Interviewer: An arginine in a loop of the target, the acyl carrier protein-like protein from Streptomyces sp. 769, meets both chains of our antibody Fv.

The target reads: MTVEDLKRILLQAAGSDSSADLARDIADISFDELGYDSLARLETVSRIERELGIRLDDATAEAPTPRELVELVNQKLVPSA

The starting Fv reads: VH: QVQLVQSGGGLVKPGGSLRLSCAASGFTFGKYLMSWIRQAPGKGLEWVSDINANNGEKEYADFVKGRLTISRDNVKNSMYLHMNSLRVEDTAVYYCARYDGWIEVWGQGTLVTVSA VL: EIVMTQSPGTLSLSPGETATLSCRASQMLRGHNVAWYQQRRGQAPRLLIYGASTRDTDTPDRFRGSGSGTDFILTISRLEPEDFAVYYCQYELFSKSTFGQGTKLEIK

Structure prediction before any mutation:
Amino acid sequence: MTVEDLKRILLQAAGSDSSADLARDIADISFDELGYDSLARLETVSRIERELGIRLDDATAEAPTPRELVELVNQKLVPSA
Amino acid sequence: QVQLVQSGGGLVKPGGSLRLSCAASGFTFGKYLMSWIRQAPGKGLEWVSDINANNGEKEYADFVKGRLTISRDNVKNSMYLHMNSLRVEDTAVYYCARYDGWIEVWGQGTLVTVSA
Amino acid sequence: EIVMTQSPGTLSLSPGETATLSCRASQMLRGHNVAWYQQRRGQAPRLLIYGASTRDTDTPDRFRGSGSGTDFILTISRLEPEDFAVYYCQYELFSKSTFGQGTKLEIK
């Protein structure tokens, strides 16, 4: 999963409650600054669960930036045998 | 023709073991989280277990207490429920299910009867 | 832990009538992950409504879901003979699904 993958999902989850431009590099911009509240973050994480067929957790929903969220998701996708 | 076909149920005595099987077709099995859900006779639905698509991580309801084990074989497009130390209260129809945010695809159900 | 409580336990109505089935959460739900399932006698459950109010593709227009917070409603207008079944609500967030105990809709 990449930050670009996340941008598509962010647009789906609640749209933007702000006019934040998601086309630019958002990896280190906080979700608060992007206008995504706790409900929108929760919906974002739920959409990721559905797309990837995995369970995530509250820690992922509480990630402050797109970079940190993507890192937490990718830790759950660690290849196994 | 998305389909889940179940097998492996039956009658066992308390303390016995069974393996339930769920064969998938018509979709990319390896991309989906899969679930087991049970229904005791005349009772409601009860979630049993989930298994993740990618890393195979597993979740269980508290009542399982290590007696039931979920597994999957993505080469055979199949999911299993390994049942050990069975109790009378485990008597139920067991459904395999494909998770897609909700449960859109259900198997036909397999009856497990645990009786002295 | 979230408990989903359905009411009534049994609802007796005639074809053509409107059924109202209730599902109440034991505490305020985070998000909109509520679904409704229909189970006809001798069959596996079938998804009707997801996201509290969105009908699944094959769900007739007479099925309508609503509600938020702790109180969720399934309304079935102009009951058809095939609608007499058991209905379950479900909540899920991250792990463990929780189902209500069911409402049996039976013909009067």

Numbering each chain sequentially makes it target Arg55. What holds it?

Designer: Heavy-chain Asp50 and light-chain Glu92 form salt bridges with it, and heavy-chain Tyr99 adds a hydrogen bond. All structures and binding effects here are computed, and only experiments could confirm them.

Interviewer: The first candidate changes heavy-chain lysine 31 to arginine, heavy-chain aspartate 50 to phenylalanine and light-chain phenylalanine 94 to tyrosine. What happens?

Designer: The lysine grazes target Leu52 and Gly53, the aspartate pairs with Arg55, and the phenylalanine lies against target Leu42, Val45, Glu49 and Leu56 through Asp58. The result is a large predicted loss against the parent, our best design so far. No reliable pose emerges; removing the salt bridge may contribute.

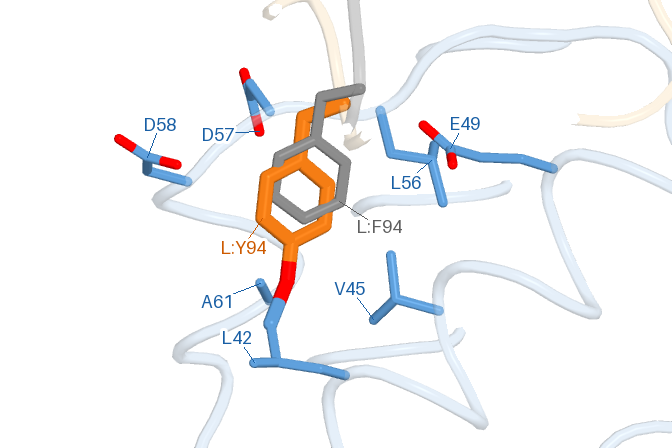
Light-chain phenylalanine 94 (gray) to tyrosine (orange), with target residues including Leu42, Val45 and Leu56 in blue. Throughout, dashed lines are the polar contacts of just the one model drawn; the text goes by what most predictions agree on, which may be fewer bonds.

Interviewer: And light-chain phenylalanine 94 to arginine alone?

Designer: Replacing that same ring is expected to reduce affinity. The pose is uncertain, but a flexible, charged side chain probably suits this partly hydrophobic patch poorly.

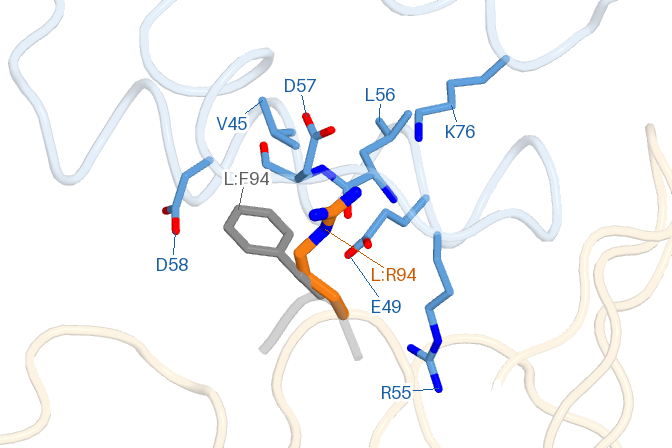
Light-chain phenylalanine 94 to arginine, overlaid on the parent's pose near target Val45, Glu49 and Leu56.

Interviewer: What about heavy-chain glycine 101 to serine with light-chain arginine 30 to isoleucine?

Designer: The glycine brushes target Arg50, while the arginine touches target Leu42 and forms a salt bridge with Asp58. This candidate is predicted to bind much more weakly. Without a dependable pose, crowding and lost charge pairing both remain possible causes.

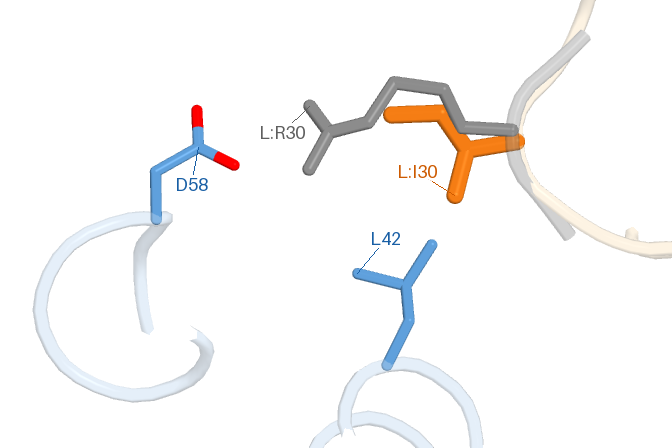
Light-chain arginine 30 to isoleucine, overlaid on the parent's pose near target Leu42 and Asp58.

Interviewer: And heavy-chain glycine 101 to aspartate?

Designer: That puts an acid near target Arg50, yet brings a large predicted loss. The placement is unresolved; the loop may need glycine's small size or backbone freedom.

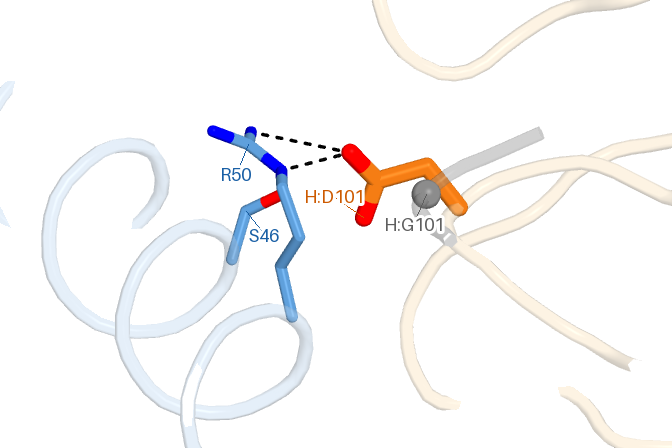
Heavy-chain glycine 101 to aspartate, with target Ser46 and Arg50.

Interviewer: Take heavy-chain leucine 33 to glutamate, heavy-chain aspartate 100 to tyrosine and light-chain phenylalanine 94 to histidine.

Designer: The leucine rests on target Gly53, Ile54 and Arg55, the aspartate skims Arg50, and the phenylalanine covers the Val45 patch. The combination is predicted to bind far worse. No pose is convincing, though making two hydrophobic contacts more polar could be costly.

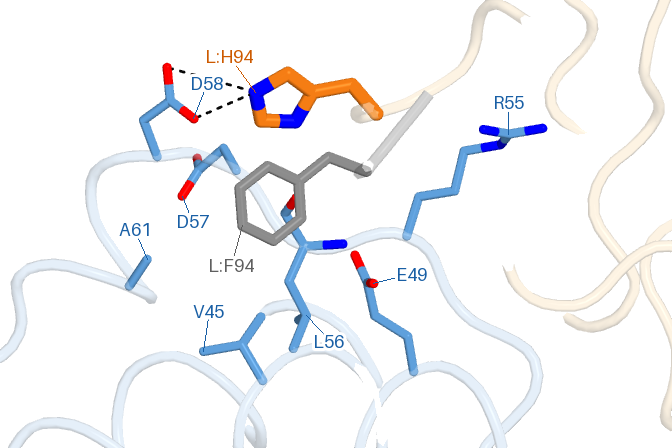
Light-chain phenylalanine 94 to histidine, with target Val45, Glu49 and Leu56.

Interviewer: How about heavy-chain aspartate 50 to asparagine with light-chain glycine 31 to glutamine?

Designer: The aspartate pairs with target Arg55, and the glycine just reaches target Leu39 and Leu42. These edits are expected to reduce affinity sharply. The new contacts are uncertain, so either the missing charge or the added bulk might be responsible.

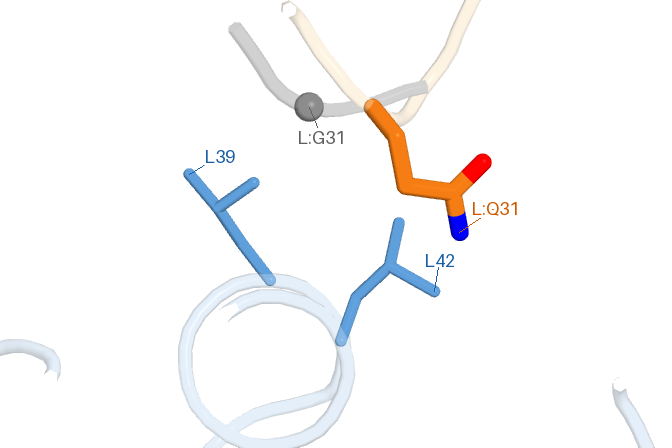
Light-chain glycine 31 to glutamine, overlaid on the parent's pose near target Leu39 and Leu42.

Interviewer: And heavy-chain asparagine 52 to glycine with light-chain leucine 93 to asparagine?

Designer: Heavy-chain Asn52 contacts target Ile54 and hydrogen-bonds to the Arg55 backbone; the leucine grazes target Leu42. This is a predicted loss. The replacements only brush target Gly53 and Asp58, respectively. Light-chain Arg30 gains a salt bridge to target Glu62, but heavy-chain Asn54 leaves target Leu77, so thinner packing may outweigh that gain.

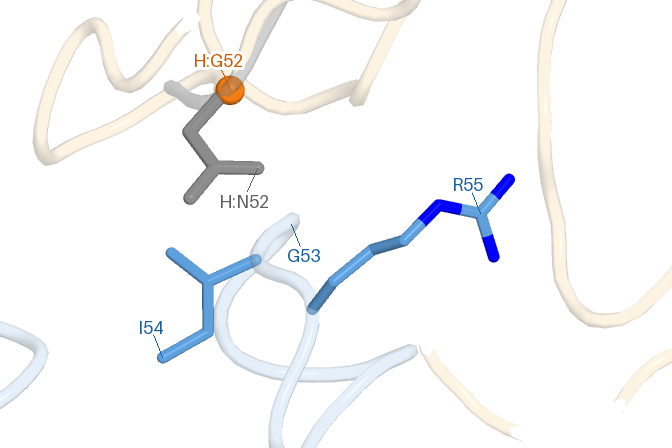
Heavy-chain asparagine 52 to glycine, with target Gly53, Ile54 and Arg55.

Interviewer: What about heavy-chain asparagine 52 to alanine alone?

Designer: It gives up the same backbone hydrogen bond, yet is expected to enhance affinity, so this candidate becomes the parent. Alanine lightly touches target Gly53 and Ile54, and heavy-chain Tyr99 loses its hydrogen bond to target Arg55. These contacts don't explain the gain.

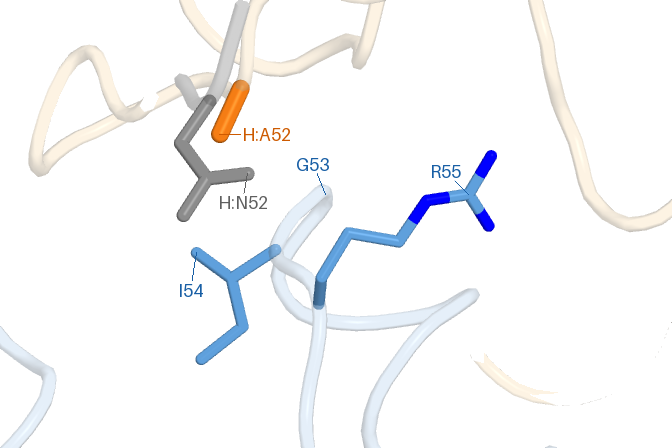
Heavy-chain asparagine 52 to alanine, with target Gly53, Ile54 and Arg55.

Interviewer: From there, light-chain arginine 30 to leucine?

Designer: The arginine pairs with target Asp58, and its replacement brings a large predicted loss. Leucine nestles against target Leu39 and Leu42, but the salt bridge goes, as does the light-chain Phe94 backbone hydrogen bond to target Arg55. Hydrophobic contact apparently cannot compensate.

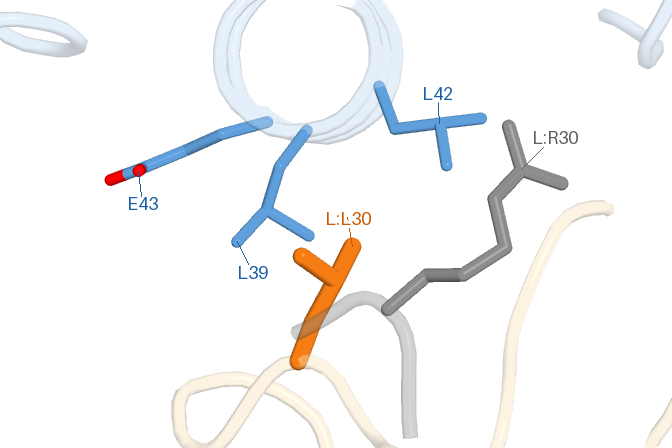
Light-chain arginine 30 to leucine, with the parent overlaid on the new pose near target Leu39, Leu42 and Glu43.

Interviewer: And heavy-chain aspartate 50 to glutamate with light-chain phenylalanine 94 to tryptophan?

Designer: The old residues hold target Arg55 and the Val45 patch. This candidate is predicted to bind more tightly and becomes the parent. Glutamate keeps the salt bridge and also lies against Arg55. Tryptophan adds contact with target Glu49 and Ala61 and a hydrogen bond to Asp58, while heavy-chain Tyr99 regains its hydrogen bond. Longer reach with similar chemistry may help, though neither edit is isolated.

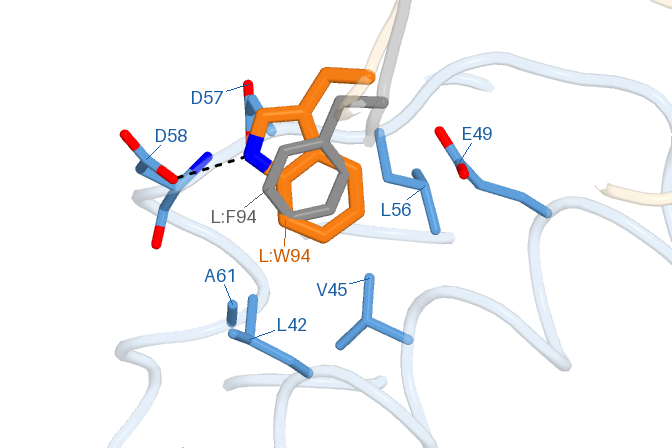
Light-chain phenylalanine 94 to tryptophan, with target Val45, Glu49, Asp58 and Ala61.

Interviewer: What does light-chain serine 95 to glutamate do?

Designer: The serine sits against target Arg55. With glutamate, the candidate is predicted to bind far worse. The pose shifts and the acid scarcely reaches Arg55. Heavy-chain Glu57 loses its salt bridge to target Lys76, and heavy-chain Asn54 and light-chain Trp94 lose hydrogen bonds. There may be no room for another acid.

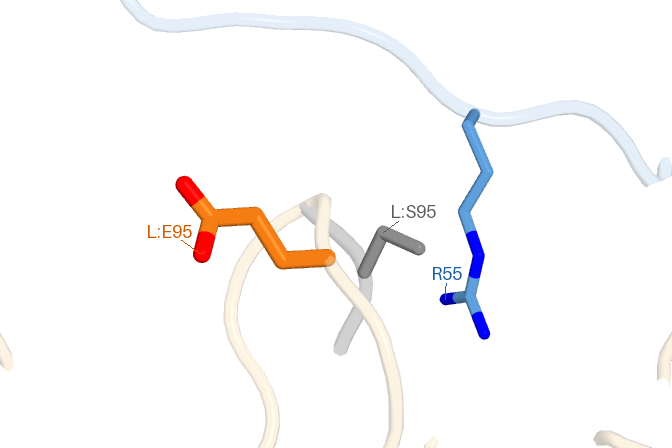
Light-chain serine 95 to glutamate, with target Arg55.

Interviewer: And heavy-chain glycine 56 to leucine?

Designer: The glycine has no lasting target contact, yet the predicted loss is large. Leucine has none either. Heavy-chain Ala52 settles onto target Ile54, and heavy-chain Asn54 switches its hydrogen bond from the backbone of target Val78 to that of Leu52. Neither change clearly explains the loss.

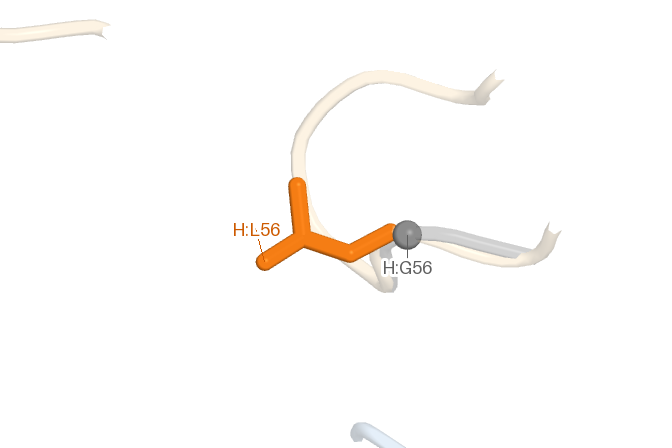
Heavy-chain glycine 56 to leucine, with no target residue near enough to draw.

Interviewer: Consider heavy-chain asparagine 54 to proline, heavy-chain glycine 101 to phenylalanine and light-chain glycine 31 to lysine.

Designer: The asparagine engages target Leu77 and Val78; the glycines skim target Arg50 and the Leu39 and Leu42 pair, respectively. Together the edits are expected to reduce affinity greatly. No clear pose results. Proline cannot donate the hydrogen bond, and either glycine replacement could cause crowding.

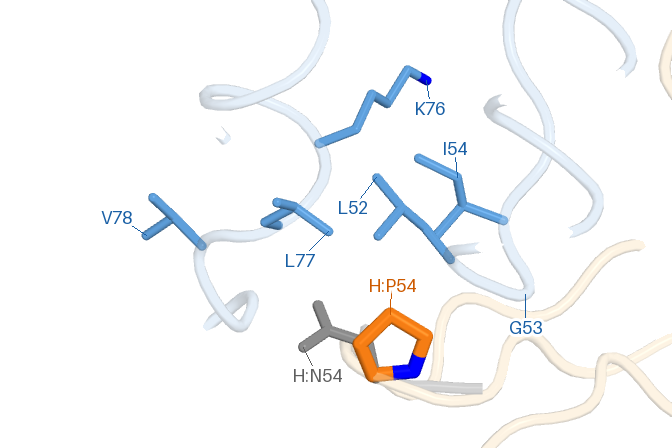
Heavy-chain asparagine 54 to proline, with target Leu52, Leu77 and Val78.

Interviewer: What about heavy-chain alanine 52 to isoleucine?

Designer: Alanine only brushes target Gly53 and Ile54. The isoleucine candidate is predicted to bind much more weakly. Its pose is uncertain, but a branched side chain may be too bulky beside this target loop.

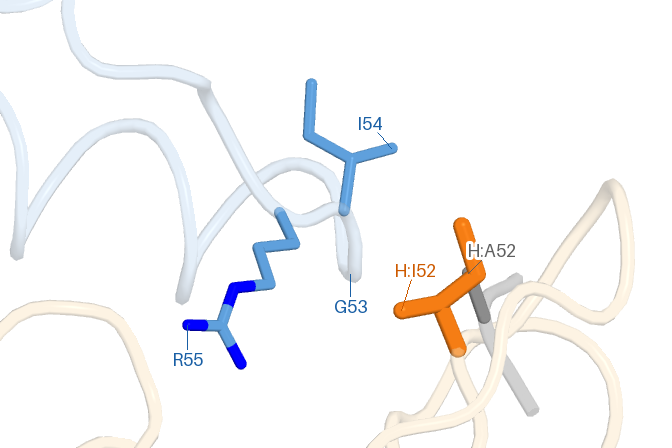
Heavy-chain alanine 52 to isoleucine, with target Gly53, Ile54 and Arg55.

Interviewer: And three heavy-chain edits: glycine 56 to leucine, tyrosine 99 to tryptophan and aspartate 100 to tyrosine?

Designer: The glycine makes no steady contact, the tyrosine hydrogen-bonds to target Arg55, and the aspartate grazes target Arg50. This is a predicted gain, and all three edits enter the parent. Heavy-chain Trp99 lacks that bond but spreads across target Glu49, Arg50 and Arg55, while heavy-chain Tyr100 leans on target Arg50. Heavy-chain Ala52 and Asn54 rearrange as with the leucine alone. Since that edit fares badly by itself, the aromatic pair probably supplies the benefit, as rings pack well against arginine.

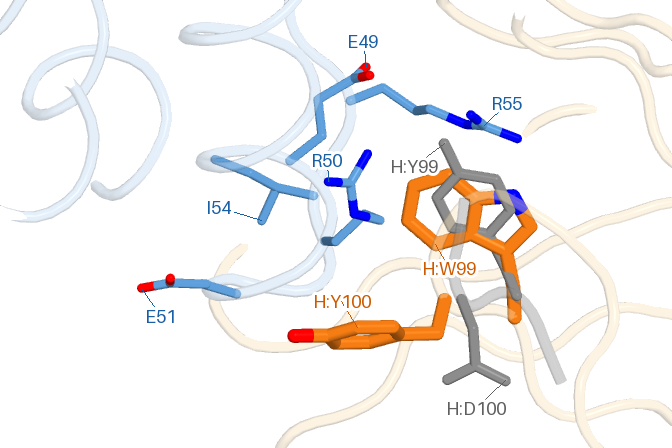
Heavy-chain tyrosine 99 to tryptophan and aspartate 100 to tyrosine, with target Glu49, Arg50 and Arg55.

Interviewer: How does heavy-chain glutamate 50 to leucine fare?

Designer: Removing this partner of target Arg55 brings a large predicted loss. There is no trustworthy pose, but every candidate lacking an acid here suffers, suggesting that the charge matters.

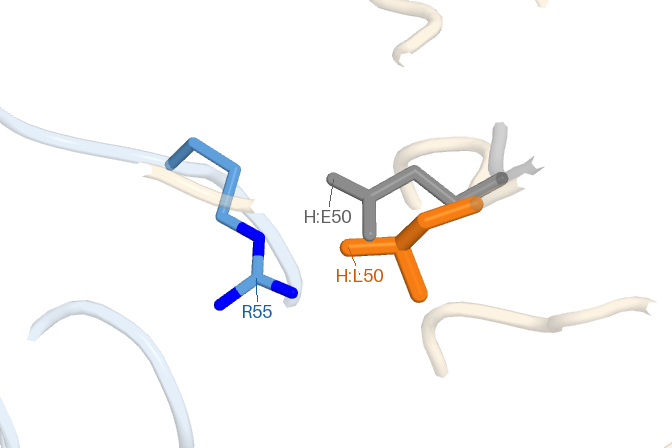
Heavy-chain glutamate 50 to leucine, overlaid on the parent's pose near target Arg55.

Interviewer: And heavy-chain glutamate 50 to lysine with heavy-chain alanine 53 to serine?

Designer: The glutamate holds target Arg55, and the alanine rests on target Gly53, their backbones hydrogen-bonded. The candidate is predicted to bind far worse. It adopts a different pose in which neither new residue keeps target contact, plausibly because lysine repels Arg55.

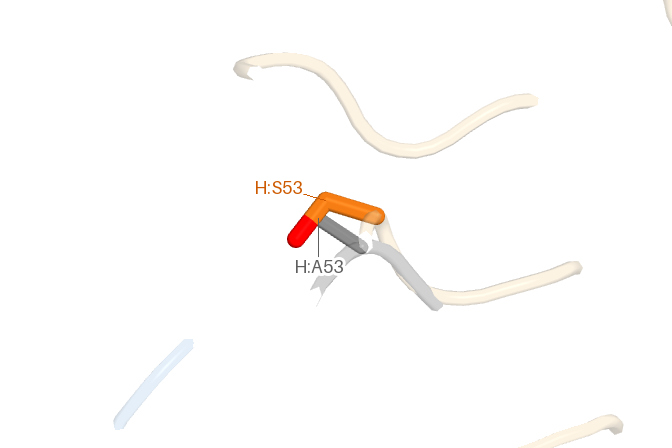
Heavy-chain alanine 53 to serine, with the parent overlaid on the new pose and no target residue near enough to draw.

Interviewer: Which design comes out best?

Designer: The current parent, with heavy-chain Glu50, Ala52, Leu56, Trp99 and Tyr100 and light-chain Trp94. Its interface is confidently modelled, and it is predicted to bind far better than the start.

It reads: VH: QVQLVQSGGGLVKPGGSLRLSCAASGFTFGKYLMSWIRQAPGKGLEWVSEIAANNLEKEYADFVKGRLTISRDNVKNSMYLHMNSLRVEDTAVYYCARWYGWIEVWGQGTLVTVSA VL: EIVMTQSPGTLSLSPGETATLSCRASQMLRGHNVAWYQQRRGQAPRLLIYGASTRDTDTPDRFRGSGSGTDFILTISRLEPEDFAVYYCQYELWSKSTFGQGTKLEIK

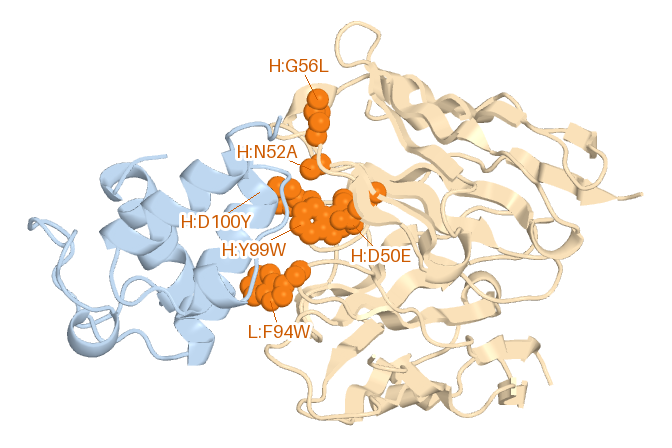
The final complex, with the target pale blue, the binder pale orange and the changed side chains as orange spheres.

Interviewer: So what does this target want?

Designer: The predictions favor acids at heavy-chain 50 and light-chain 92 around target Arg55, and light-chain Arg30 opposite target Asp58. They favor a large aromatic, here tryptophan, at light-chain 94 over the target's Val45 patch, and aromatics at heavy-chain 99 and 100 against target Arg50. Along the target loop, the best model keeps hydrophobic heavy-chain Leu33, small heavy-chain Ala52 and the backbone hydrogen bond of heavy-chain Ala53. The predictions argue against removing the salt bridges, replacing heavy-chain Gly101, adding bulk at heavy-chain 52 or putting another acid at light-chain 95.